Interviewer: The target is TDP-4-oxo-6-deoxy-alpha-D-glucose-3,4-oxoisomerase from Methylobacterium: MQLIRGVEILNYRTHVDDRGKLAAFDEFDNIPFPPRRVFFLKVDDPDRTRGGHANSCDEFIMPLSGSVLVEVDNGRECCSVHLDTRDRALWIKSGIVINLREFESNTVLLICASASYRDTRHFDHPQPHLFMADDFV

The starting design is a 79-residue minibinder: MVTEESEFRLQLFGNELTVRIRRERPSPGSKKSDPIIEVDVDFDHANAARRSRRTQRAIAIDLIELGLAIFERAVAEEN

Predicted structure:
Amino acid sequence: MQLIRGVEILNYRTHVDDRGKLAAFDEFDNIPFPPRRVFFLKVDDPDRTRGGHANSCDEFIMPLSGSVLVEVDNGRECCSVHLDTRDRALWIKSGIVINLREFESNTVLLICASASYRDTRHFDHPQPHLFMADDFV
Amino acid sequence: MVTEESEFRLQLFGNELTVRIRRERPSPGSKKSDPIIEVDVDFDHANAARRSRRTQRAIAIDLIELGLAIFERAVAEEN
């Protein structure tokens, strides 16, 4: 389900528990790109913010516990969505500015990226030409 | 704000991975909140795009499982 151009909500059938096994990824192909980088982020302070930039790659963001407010900007539209442990994740295409704020206590995020750390560029503003390039398949 | 970072490399089924563990403590005088903990597993290979989607997917699952194990250990060390 598209929130704005370049940002999609993905629905998945996973059991995400405190033991941390994500077997449903294997069954549903829930990640829309082959990951080159995977990271886990734990934030316990609701006053903390993360992001504020666009990436030159795609990202997949799913909470394993807790919740976060995700703000997205594609250069034409802005939207926010409260992302929690209910069967939802976000696919954020390259060139989308994201901000993460209002973390619930004990929030853990799984984030997958389509490029390695050293191959990823950051931009302070949306880069629409990057996510529009995906239309040339 | 105090940031601690470590980096090391691992081999997983013939693939070299770079692991980064970062801890950010919000205030030098504050002891009330746990640090921000980030565990980052990076798969650096020149030929990734040439592998089949099935192979790429299997690698992704391995990355997630490894990253989770390292992350859980990093969180446990704060307790």

Where do they meet?

Designer: The binder's third strand pairs, backbone to backbone, with the target strand running from Arg36 to Lys42. The binder's helix lies alongside, over the target's Pro34, Pro35, Val38 and Phe40. All structures and changes in binding described here are computed predictions, with no measurement behind them.

Interviewer: What happens with valine in place of the binder's Ile37?

Designer: Ile37, on the pairing strand, shares a backbone hydrogen bond with the target's Lys42. Predicted affinity falls sharply, so the starting design remains the parent, the best so far and the base for further substitutions. Valine keeps that bond, while the binder's Glu24 loses its salt bridge to the target's Arg50. The local contacts don't explain so large a drop.

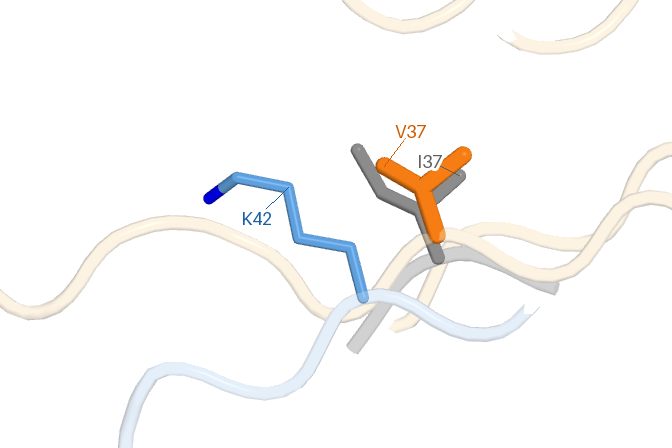
Valine in place of Ile37 beside the target's Lys42, with the old side chain gray, the new one orange and target residues blue. Each close-up shows one of several predicted models, with close polar atoms joined by dashes; a bond that most other predictions lack is treated as absent in the text.

Interviewer: And glutamate in place of Asp40, with arginine in place of Ile61?

Designer: Asp40 forms a salt bridge with the target's Arg37 and rests against Phe39; Ile61, on the helix, has no lasting contact. The pair is expected to enhance affinity, and this design becomes the parent. Glu40 keeps both partners, Arg61 reaches the target's Phe28, and the binder's Glu38 now meets the target's Leu41. Longer reach may help at either position, but neither substitution can be credited alone.

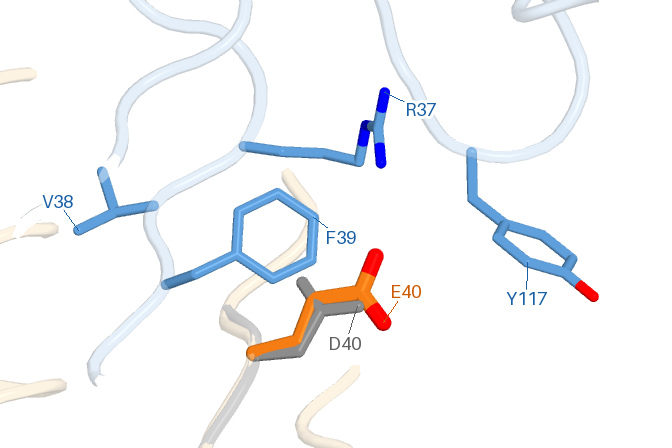
Glutamate in place of Asp40, with the target's Arg37, Val38, Phe39 and Tyr117.

Interviewer: What about proline in place of Val41 and glutamate in place of Asp42?

Designer: Val41 pairs with the backbone of the target's Val38, and Asp42 contacts its Arg37, Ser116 and Tyr117. Predicted binding is much weaker than the parent's. Those contacts persist, but the binder's Asp44 loses its salt bridge to the target's Arg118. Proline lacks an amide hydrogen and may distort the strand, though the glutamate could also contribute.

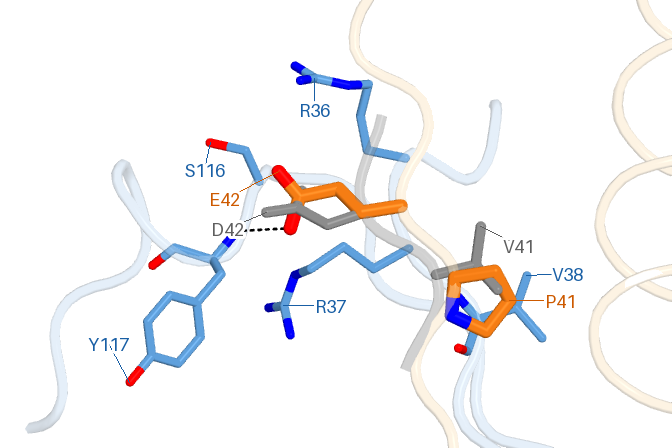
Proline in place of Val41 and glutamate in place of Asp42, with the target's Arg37, Val38, Ser116 and Tyr117.

Interviewer: How does glutamine in place of Ala49 fare?

Designer: This loop alanine only grazes the target's Arg36. Predicted affinity is essentially unchanged. Glutamine comes into no firmer contact, so its extra length probably goes unused.

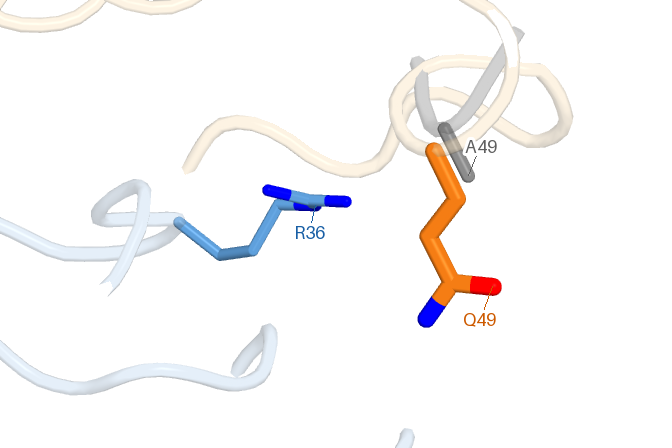
Glutamine in place of Ala49, near the target's Arg36.

Interviewer: And leucine in place of Gly67?

Designer: Gly67 sits in the helix, just brushing the target's Phe40. The substitution is strongly disfavored by the calculation. Leucine presses against the target's Val38 and Phe40, and contacts shift along the binder's strand, with some gained but packing lost against the target's Leu41, Ser116 and Tyr117. Glycine probably lets the helix sit close, where a bulky side chain forces a rearrangement.

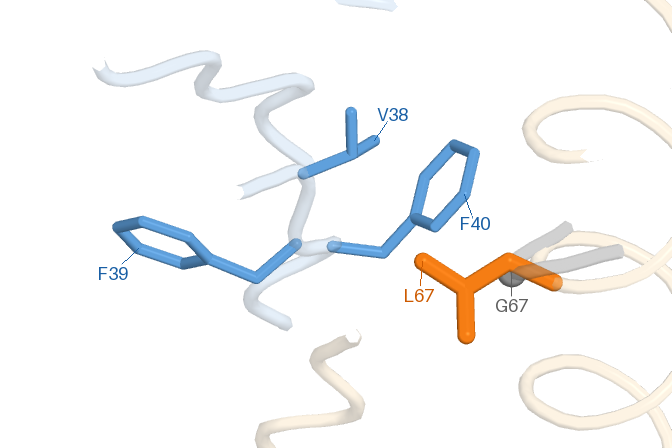
Leucine in place of Gly67, with the target's Val38, Phe39 and Phe40.

Interviewer: What does isoleucine in place of Val41 do?

Designer: Val41 hydrogen-bonds through its backbone to the target's Val38. The predicted effect is neutral. Isoleucine preserves the bond, and both residues are beta-branched and well suited to strands, which may make them interchangeable here.

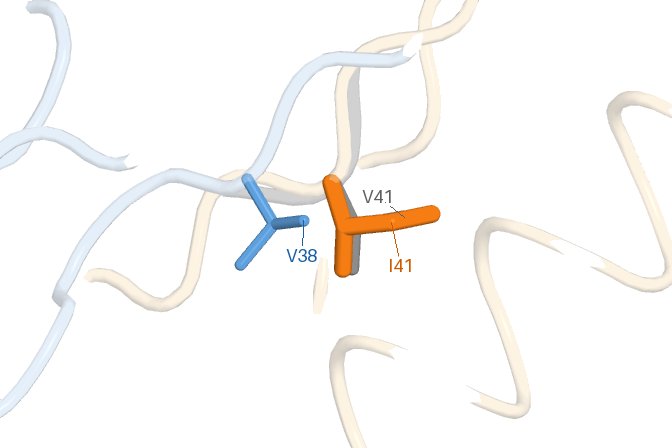
Isoleucine in place of Val41, beside the target's Val38.

Interviewer: What about aspartate in place of His45?

Designer: His45, in the loop after the pairing strand, has only a glancing contact with the target's Arg36. Predicted affinity rises, and Asp45 joins Glu40 and Arg61 in the parent. Aspartate's contact is just as faint, so no new bond explains the gain. A negative charge near that arginine may offer longer-range attraction.

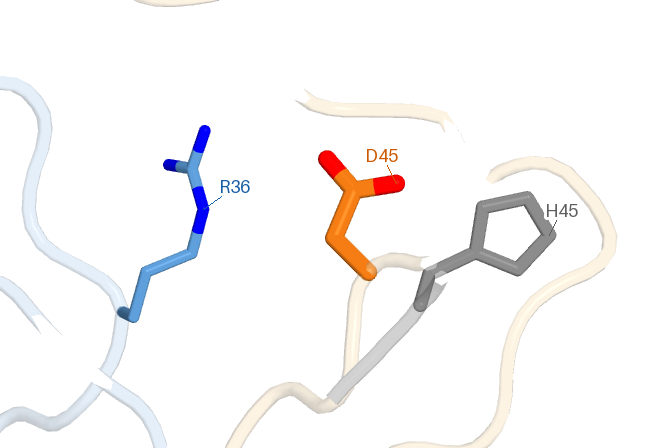
Aspartate in place of His45, near the target's Arg36.

Interviewer: Suppose the design has tyrosine in place of Met1 and leucine in place of Gly67.

Designer: Met1 lightly touches the target's Arg48, as Gly67 does its Phe40. Together the substitutions are expected to reduce affinity greatly. Tyr1 lies against Arg48 and hydrogen-bonds to the target's own Asp45. Leu67 again meets the target's Val38 and Phe40, while the binder's Leu63 loses Val38. Crowding by Leu67 is the likely cause, given its effect alone; the tyrosine's share is unknown.

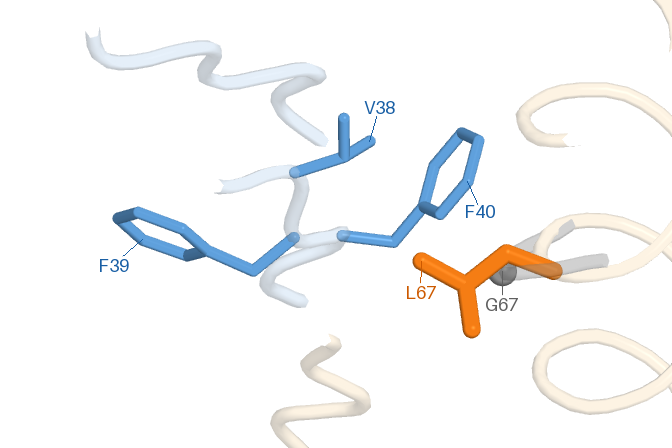
Leucine in place of Gly67, alongside the target's Val38, Phe39 and Phe40.

Interviewer: And glutamate in place of Arg57?

Designer: In the parent, this helix arginine skims the target's Phe28 and Asp29. Predicted binding stays about level. Glu57 puts a negative charge near Asp29, but the position seems too peripheral for repulsion to matter much.

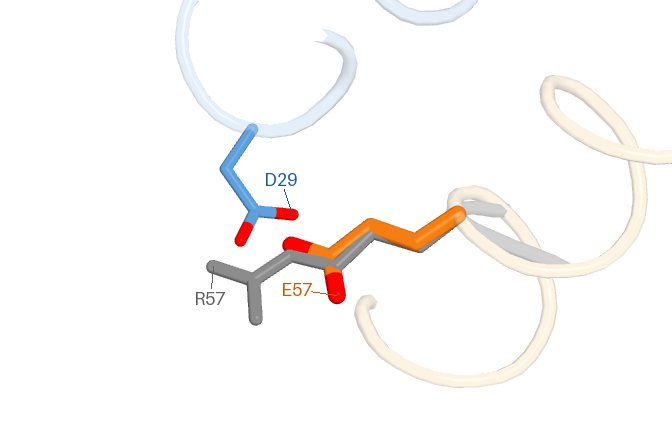
Glutamate in place of Arg57, near the target's Asp29.

Interviewer: How about threonine in place of Ile36?

Designer: Ile36, early in the pairing strand, leans on the target's Val43 and Arg48. The calculation has no real preference. Threonine makes only faint contacts, and the binder's Glu24 loses its salt bridge to the target's Arg50, suggesting that neither the packing nor that bridge is essential.

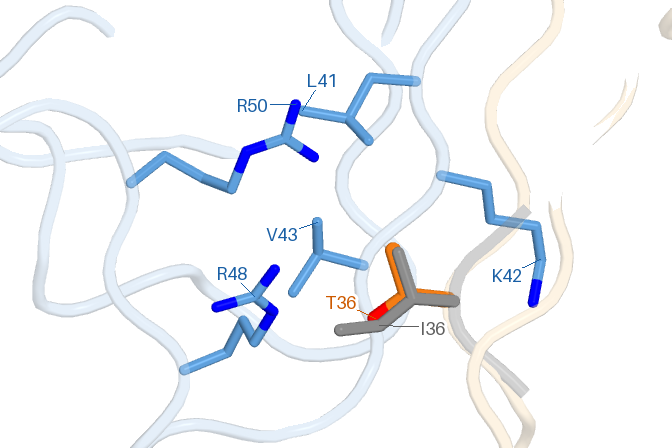
Threonine in place of Ile36, with the target's Val43, Arg48 and Arg50.

Interviewer: And valine in place of Ile36?

Designer: The parent's isoleucine has those same target neighbors, Val43 and Arg48. Predicted affinity holds steady. Valine still reaches both, so the missing carbon appears dispensable.

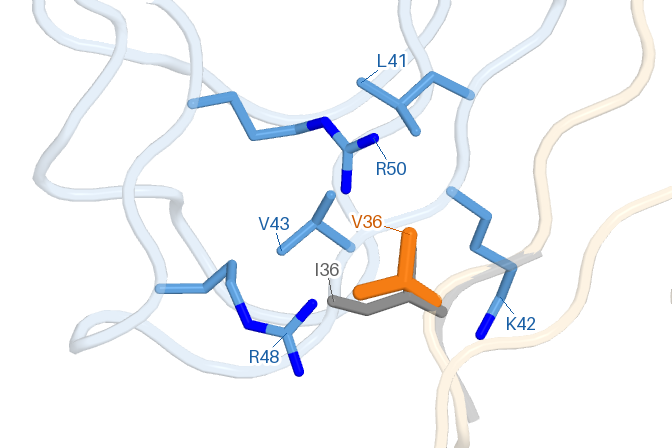
Valine in place of Ile36, with the target's Val43, Arg48 and Arg50.

Interviewer: What if threonine in place of Ile36 comes with methionine in place of Leu63?

Designer: Ile36 contacts the target's Val43 and Arg48, while Leu63, on the helix, covers its Arg36 and Val38. Little changes in predicted binding. Threonine again sits loosely, and methionine rests on the target's Arg37 and Val38. A flexible nonpolar chain can apparently do leucine's job.

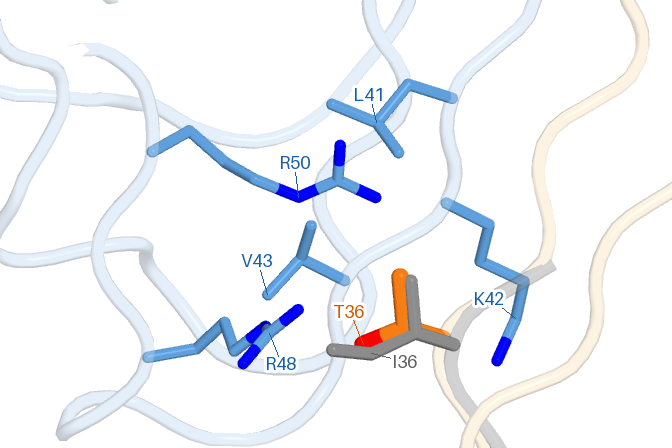
Threonine in place of Ile36, among the target's Leu41, Lys42, Val43, Arg48 and Arg50.

Interviewer: What comes of leucine in place of Ala48 and phenylalanine in place of Ile64?

Designer: Ala48, in a loop, is at the fringe of the target's Arg36; Ile64, on the helix, nestles against its Phe25, Phe28 and Val38. Predicted affinity roughly matches the parent's. Leu48 reaches the target's Pro34 and Arg36, and Phe64 trades Val38 for the target's Phe40 and Leu110. The binder's Phe71 loses the target's Leu41, so gains and losses may cancel.

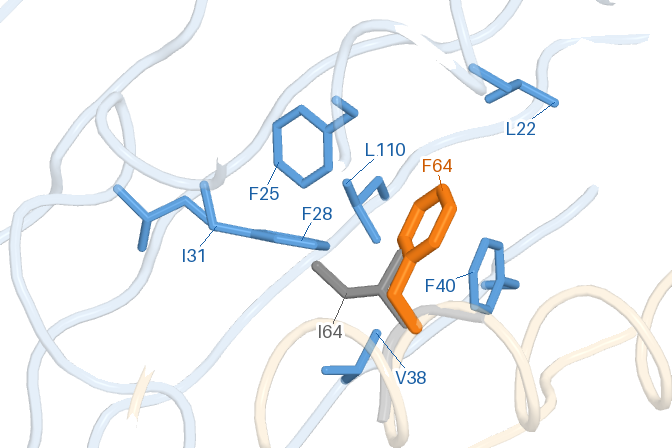
Phenylalanine in place of Ile64, with the target's Phe25, Phe28, Val38, Phe40 and Leu110.

Interviewer: And lysine in place of Ser33?

Designer: This loop serine has no consistent contact with the target. The substitution is expected to leave affinity about where it is. Lysine finds no steady partner either, despite the target's nearby Asp44 and Asp45, perhaps because it stays in solvent.

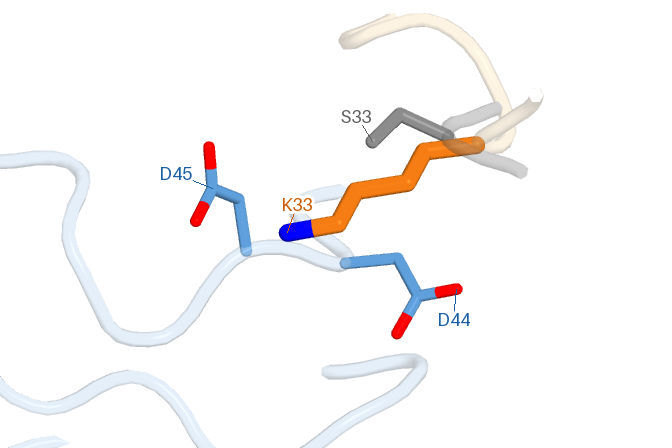
Lysine in place of Ser33, with the target's Asp44 and Asp45.

Interviewer: What about alanine in place of Asp34?

Designer: Asp34, in the same loop, forms a salt bridge with the target's Lys42 but also lies near its Asp44. The predicted effect is negligible. Alanine removes an attraction and a repulsion together, which plausibly balance.

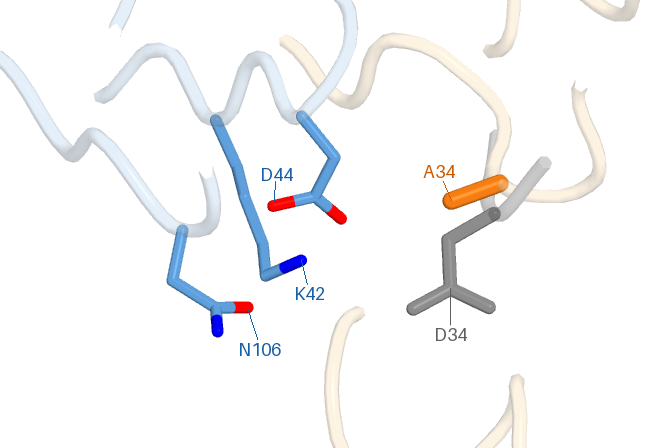
Alanine in place of Asp34, with the target's Lys42, Asp44 and Asn106.

Interviewer: How does leucine in place of Phe43 do?

Designer: Phe43 pairs with the backbone of the target's Arg36. Predicted binding is much the same. Leucine retains the hydrogen bond and lies against Arg36, so the aromatic ring seems unnecessary.

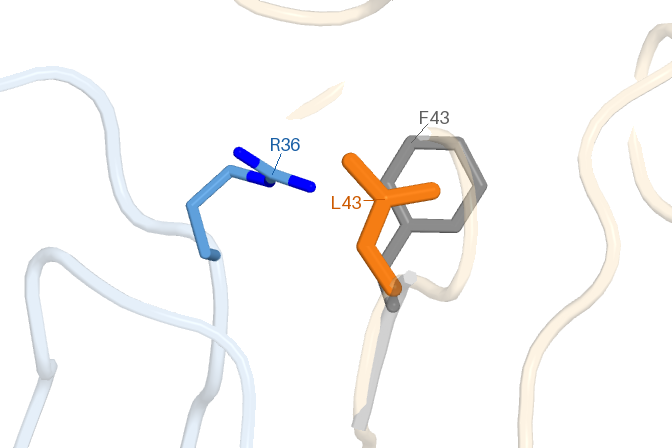
Leucine in place of Phe43, beside the target's Arg36.

Interviewer: And glutamate in place of Asp34, with phenylalanine in place of Leu63?

Designer: Asp34 bridges to the target's Lys42, and Leu63 sits on its Arg36 and Val38. The predicted effect is negative. Glu34 loses the bridge while staying near the target's Asp44, and Phe63 makes no stable contact. Uncompensated repulsion, a poorly fitting ring or both could be responsible.

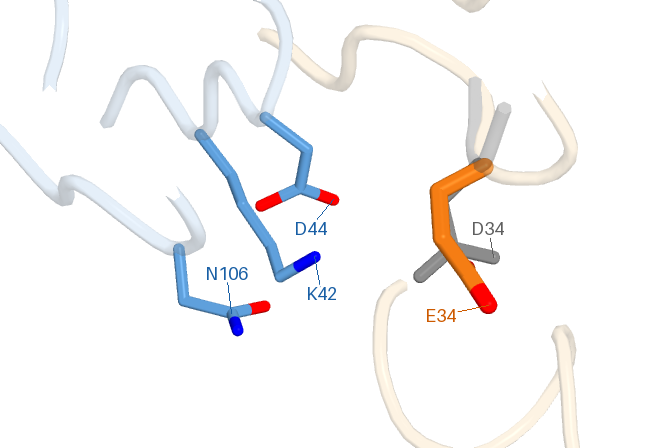
Glutamate in place of Asp34, with the target's Lys42, Asp44 and Asn106.

Interviewer: What about glutamate in place of the binder's Asp44?

Designer: That strand residue forms a salt bridge with the target's Arg118, close to its Asp119. Predicted affinity hardly moves. Glutamate keeps the bridge and avoids Asp119, while the binder's Arg61 and Ile64 lose touch with the target's Phe28. Either acid seems to serve.

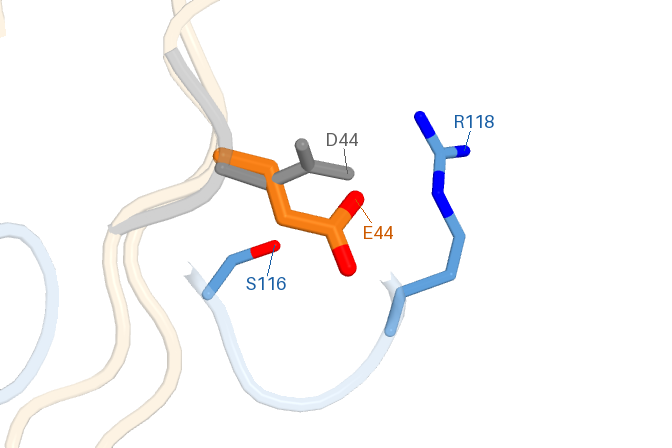
Glutamate in place of Asp44, with the target's Ser116 and Arg118.

Interviewer: Which design is best overall?

Designer: The one with glutamate in place of Asp40, aspartate in place of His45 and arginine in place of Ile61: MVTEESEFRLQLFGNELTVRIRRERPSPGSKKSDPIIEVEVDFDDANAARRSRRTQRAIARDLIELGLAIFERAVAEEN

Its predicted binding is much stronger than the starting design's. The interface is modelled with confidence, and in it Arg61 also forms a salt bridge with the target's Asp26.

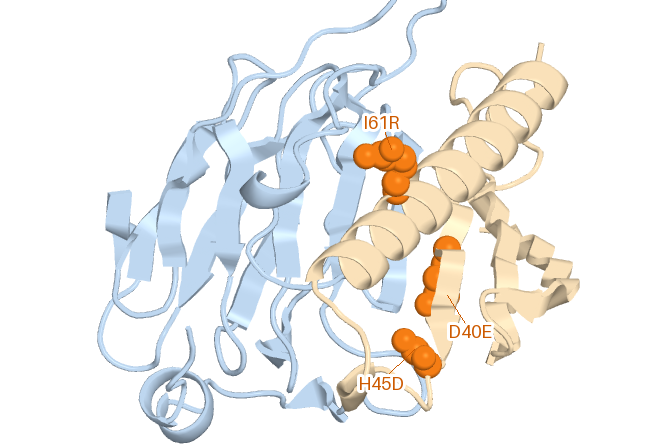
The whole final complex, with the target pale blue, the binder pale orange and the substituted side chains as orange spheres.

Interviewer: So what does this target want from a binder?

Designer: The predictions favor a regular strand paired with the target's Arg36 to Lys42 through binder positions 37, 39, 41 and 43. Isoleucine is strongly preferred to valine at 37, whereas 41 accepts either and 43 takes phenylalanine or leucine. They also favor acids facing the target's arginines: glutamate at 40 by Arg37, either acid at 44 by Arg118, and aspartate at 45 near Arg36. Only the gain at 45 is isolated, since Glu40 arrives together with Arg61.

On the helix, the favored design sets Arg61 by the target's Asp26 and Phe28, and uses nonpolar side chains at 63, 64, 68 and 71 to cover the target's Phe25, Phe28, Val38 and Phe40. Leucine or methionine suits 63, and 67 is best left as glycine. Binder positions 33, 36, 49 and 57 tolerate the substitutions tried.

The calculation argues against bulk at 67, even though it adds contacts, against proline at 41 combined with glutamate at 42, and against glutamate at 34 combined with phenylalanine at 63.